Biochemist: The target is an N-acetyltransferase domain-containing protein from Eggerthellaceae: MPSVIRLCGVNEAMVDKNFAFRSERLSYRGITKEDAEIIVGWRSDPDNYKTFFNRRPITLEEHLAWFTNYLDDMTRYDFMVIDETGAPIGTVGLSGISTDACEISYMIGAKTARGKGYAKEAVRAATQLAFSEFGVRYVDARILPGNHASEKVVEGCGYAEVEHVFRIERADDAGGGCF

The starting design is a 73-residue minibinder: MLILLIKSLLKNGRLFMSPEELERLKREFQEAKARGDEEELKRVFREILAFYRKWRYTNDPYGPANLFNVPAQ

Where do they meet?

Structural biologist: The binder's first helix lies against the target's Asp72–Thr75 loop, its third helix near target Ser95–Ser98, and its tail runs past target Trp66 toward the Tyr106 strand. These structures are computed, and every change in binding is likewise a prediction rather than a measurement.

Biochemist: What does Asn12Ile + Leu67Asn do to the binder?

Structural biologist: Asn12 grazes target Asn69 and Asp73; Leu67 rests against target Ser105 and Arg142. The pair is predicted to improve binding greatly, becoming the incumbent on which further variants build. Ile12 settles against those same neighbours, while Asn67 hydrogen-bonds backbone to backbone with target Tyr106. Either could explain the gain.

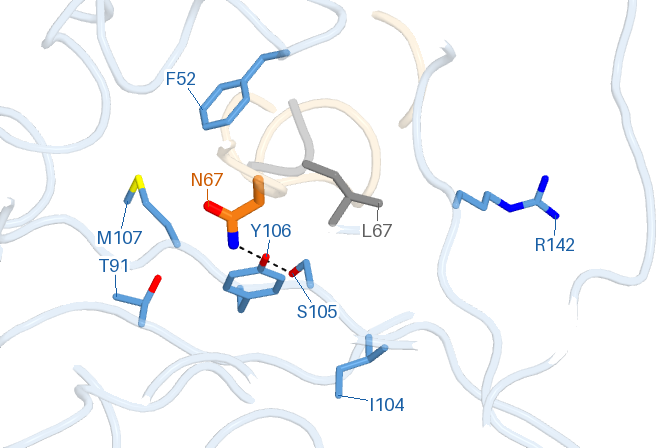
Leu67Asn near target Ser105, Tyr106 and Arg142, with the old side chain gray, the new orange and target residues blue. The close-ups each come from a single predicted structure, whose polar contacts are dashed; only those that persist from model to model count as bonds in the text.

Biochemist: And Ser8Val + Lys11His?

Structural biologist: In the first helix, Ser8 hydrogen-bonds to target Met74's backbone, and Lys11 forms a salt bridge with target Asp72. Computed binding goes down sharply, leaving no reliable placement. Valine lacks the hydroxyl and histidine is mostly uncharged, so both interactions may be lost.

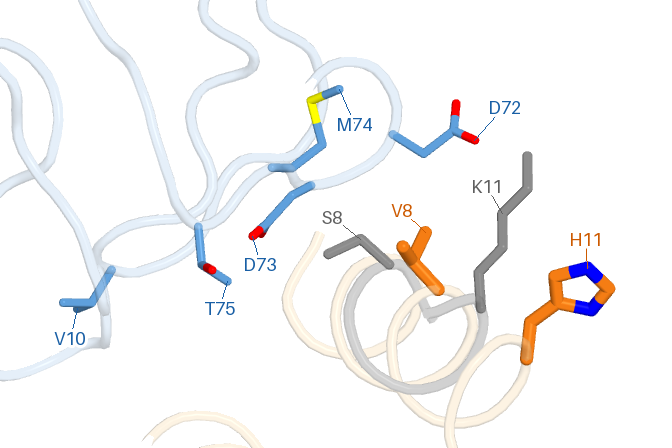
Ser8Val + Lys11His beside target Asp72 and Met74.

Biochemist: What about Ile12Glu + Thr58Phe?

Structural biologist: Ile12 touches target Asn69 and Asp73; Thr58, in the third helix, has no steady partner. The variant is predicted to be very damaging, and its position is uncertain. Glutamate may be repelled by target Asp73, though the phenylalanine could contribute.

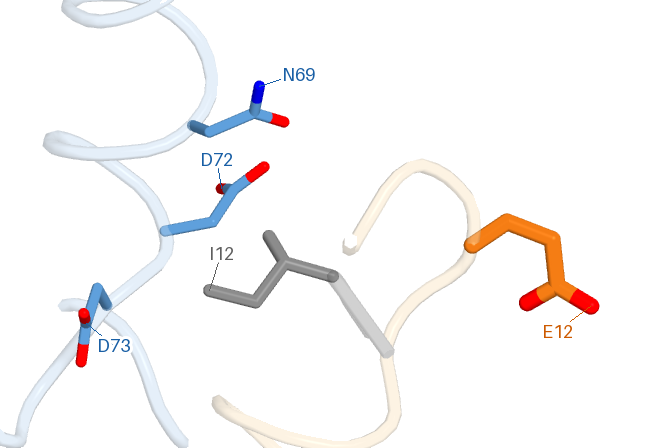
Ile12Glu, overlaid on the earlier pose, near target Asn69, Asp72 and Asp73.

Biochemist: How does Asp60Glu + Ala65Trp fare?

Structural biologist: In the tail, Asp60 bonds to target Trp66 and Arg76, and Ala65 pairs backbones with target Phe53. This is predicted to weaken binding. Glu60 keeps both partners, but Trp65 trades Phe53 for target Thr91, Ser105 and Met107. Its bulk may displace the tail, though neither substitution is isolated.

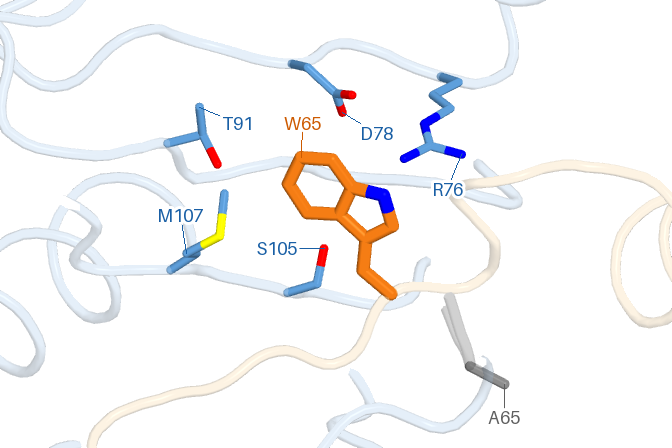
Ala65Trp near target Thr91, Ser105 and Met107, with the old binder overlaid on the new pose.

Biochemist: And Met1Ile + Phe68Asn?

Structural biologist: Met1 touches target Met14; Phe68 lies against target Ser105, Tyr106, Ile143 and Ser150. The pair is predicted to be tolerated, with essentially no change, so the incumbent stays. Ile1 finds no steady partner, while Asn68 hydrogen-bonds to target Asn48, Tyr106 and Ile108, perhaps offsetting the lost aromatic packing.

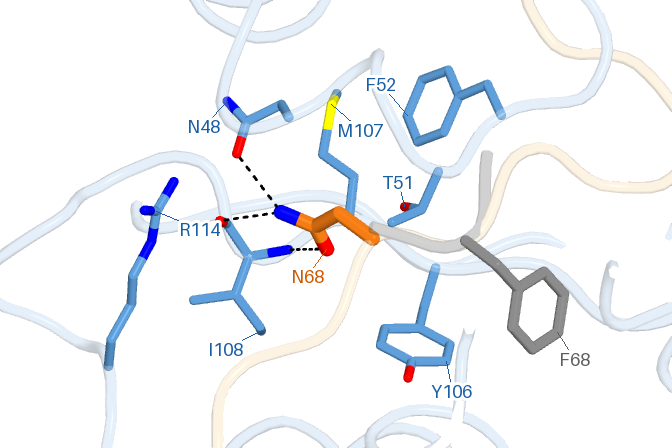
Phe68Asn among target Asn48, Tyr106 and Ile108.

Biochemist: What happens with Tyr62Glu?

Structural biologist: This tail tyrosine sits among target Ile39, Arg43, Ile58, His63 and Trp66. The substitution is predicted to strengthen binding and is kept. Glu62 still hydrogen-bonds to His63 and adds a salt bridge with Arg43. The binder shifts, and its Arg53 pairs with target Glu103. Better charge matching probably outweighs losing the ring.

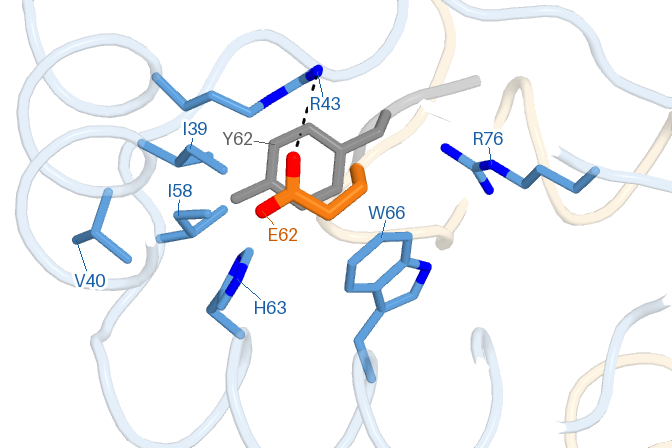
Tyr62Glu near target Arg43, His63 and Trp66.

Biochemist: And Leu49Gln + Pro71Asp?

Structural biologist: Leu49, in the third helix, touches target Gly96; Pro71, in the tail, has no steady contact. Computed binding goes up, and both are carried forward. Gln49 hydrogen-bonds to target Ile97's backbone, and Asp71 to the backbone of target Ala119 and Lys120. Those begin a helix, where exposed amides typically suit a carboxylate. Either substitution may be responsible.

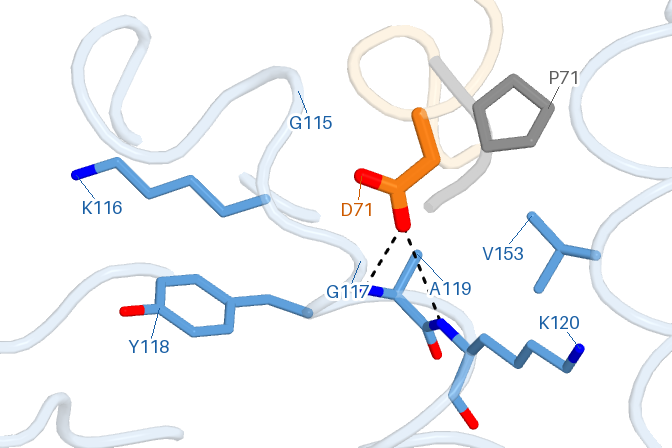
Pro71Asp beside target Gly117, Ala119 and Lys120.

Biochemist: What of Met1Ile + Leu9Phe?

Structural biologist: Met1 now only brushes target Glu12, while Leu9 rests on target Thr75. The variant is predicted to destabilize the complex severely, with no dependable arrangement. Since Met1Ile appeared in a tolerated pair, crowding by the phenylalanine is the likelier cause.

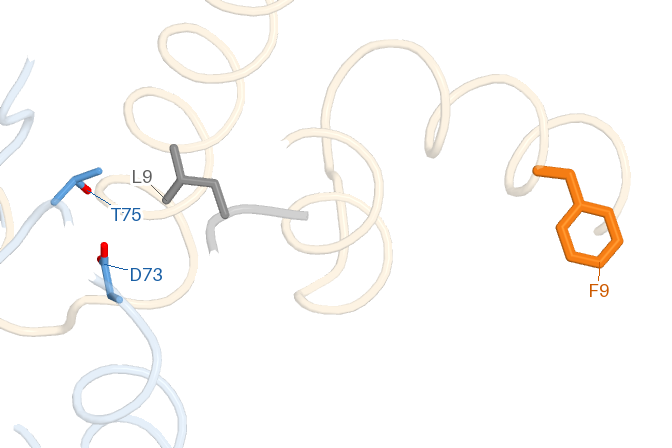
Leu9Phe, overlaid on the earlier pose, near target Asp73 and Thr75.

Biochemist: How about Ser8Asn + Gln49Asn?

Structural biologist: Ser8 and Gln49 hydrogen-bond to the target backbone at Met74 and Ile97, respectively. The pair is predicted to impair binding markedly. Asn8 still touches Met74 and Asn49 skims target Gly96, but both bonds disappear. Polarity alone seems insufficient: asparagine is longer than serine and shorter than glutamine.

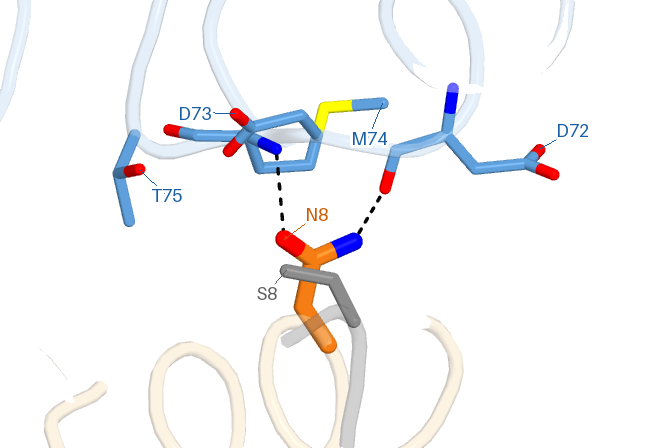
Ser8Asn beside target Met74 and Thr75.

Biochemist: And Met1Asn + Ala72Arg?

Structural biologist: Met1 has only its faint contact with target Glu12; Ala72, near the tail's end, touches target Ala149. Computed binding goes down steeply, and the placement becomes unclear. Arginine may be too large there, but the substitutions cannot be separated.

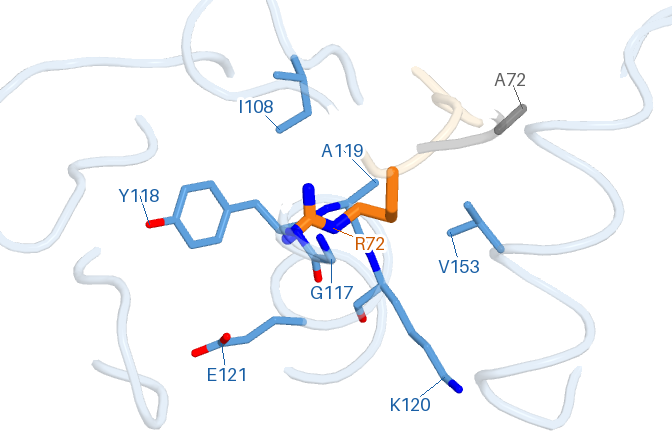
Ala72Arg, overlaid on the earlier pose, near target Ala119, Lys120 and Val153.

Biochemist: What does Asn66Val do?

Structural biologist: In the tail, Asn66 pairs backbones with target Tyr106, and its side chain hydrogen-bonds to target Arg142's backbone. Valine is predicted to weaken binding drastically, with no trustworthy pose. It cannot make that side-chain bond, and its branching may distort the tail.

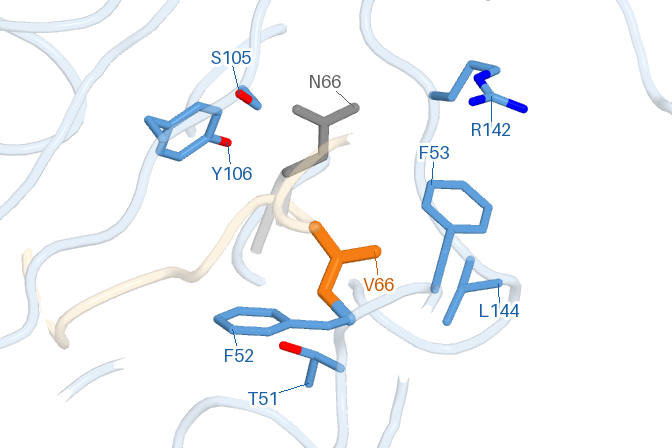
Asn66Val near target Tyr106 and Arg142.

Biochemist: And Thr58Leu + Pro64Leu?

Structural biologist: Thr58 lightly touches target Asn54; Pro64 leans on target Phe53. The variant is predicted to be highly damaging and cannot be placed reliably. Proline may hold the tail in shape, although Thr58 also changed in an earlier pair with a similar prediction.

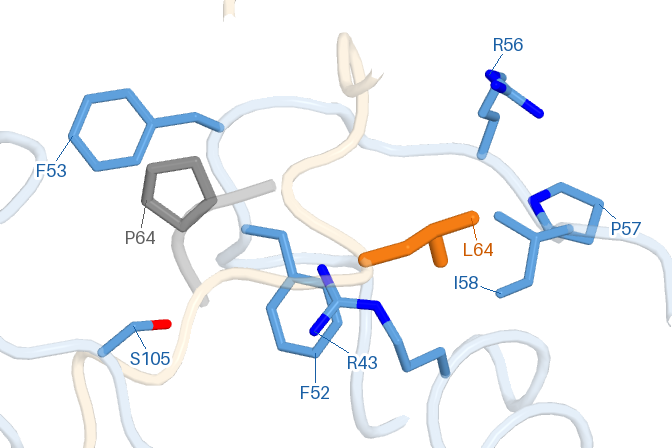
Pro64Leu, overlaid on the earlier pose, near target Phe52 and Phe53.

Biochemist: What about Phe45Val + Glu62Gln?

Structural biologist: Phe45, in the third helix, covers target Thr75 and Ser98; Glu62 pairs with target Arg43. This is predicted to impair binding. Val45 has no steady contact, and Gln62 keeps its hydrogen bond to target His63 but loses the salt bridge. Both losses could matter.

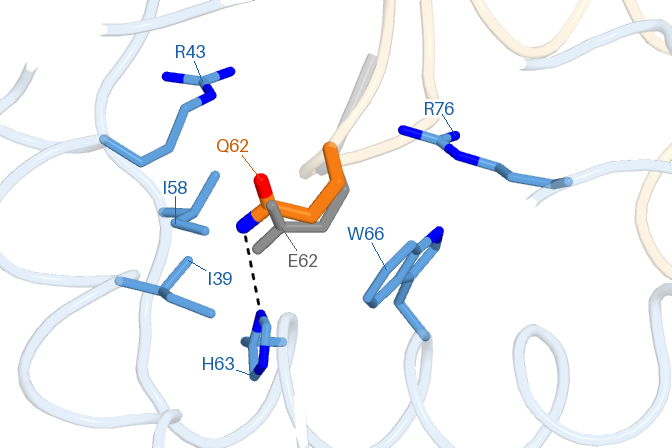
Glu62Gln near target Arg43, His63 and Trp66.

Biochemist: And Phe45Gln?

Structural biologist: This replaces only the ring against target Thr75 and Ser98. It is predicted to destabilize the complex greatly, leaving the arrangement unresolved. Taken with valine's lost contact, that suggests the position needs a large nonpolar surface.

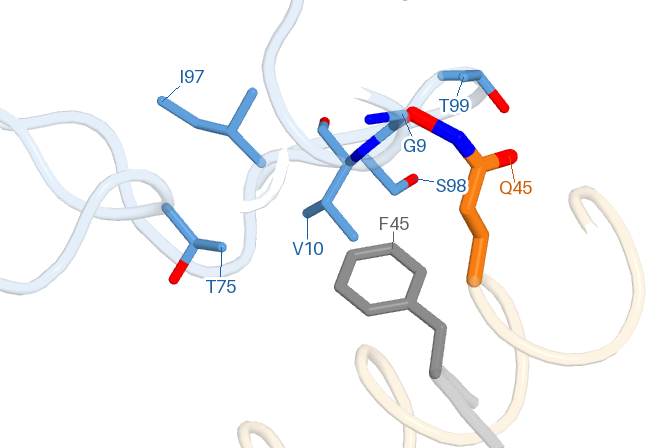
Phe45Gln near target Thr75 and Ser98.

Biochemist: How does Arg56Asn + Asn69Ala fare?

Structural biologist: Arg56, in the third helix, hydrogen-bonds to target Ser95 and forms a salt bridge with target Glu103; the tail's Asn69 bonds to target Asp47's backbone. Computed binding goes down substantially, with no credible placement. Asparagine lacks arginine's charge and reach, and alanine has no polar side chain; either could account for it.

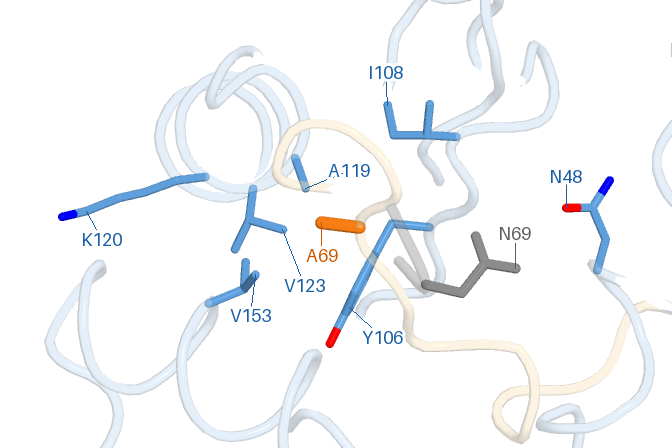
Asn69Ala, overlaid on the earlier pose, near target Asn48, Tyr106 and Ile108.

Biochemist: Which design is best overall?

Structural biologist: The incumbent with Asn12Ile + Leu49Gln + Tyr62Glu + Leu67Asn + Pro71Asp, whose interface is confidently modelled and whose predicted binding is far above the start's: MLILLIKSLLKIGRLFMSPEELERLKREFQEAKARGDEEELKRVFREIQAFYRKWRYTNDPEGPANNFNVDAQ

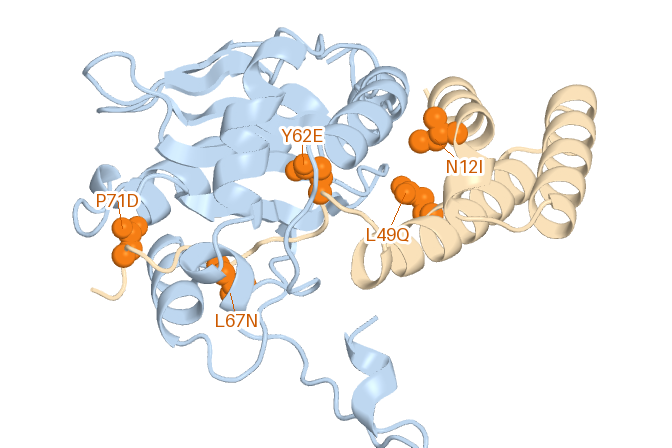
The whole final complex, target pale blue and binder pale orange, with side chains that differ from the start as orange spheres.

Biochemist: So what does this target want from a binder?

Structural biologist: On the binder's helices, the predictions favor nonpolar Leu9, Ile12 and Phe45 around target Asp73 and Thr75, with Ser8 and Gln49 sized to reach the target backbone. They favor complementary charges: binder Lys11 at target Asp72, Arg53 and Arg56 at Glu103, Asp60 at Arg76, and Glu62 at Arg43. In the tail, they favor Asn66 and Asn67 along target Tyr106, and Asp71 at the helix beginning near target Ala119.

The clearest things to avoid are valine at binder position 66 and glutamine at 45. Evidence from pairs is less certain, but argues against extra bulk at 9, 65 or 72, an acid at 12, replacing Thr58 or Pro64, and changing the length or charge of side chains that already reach a polar partner.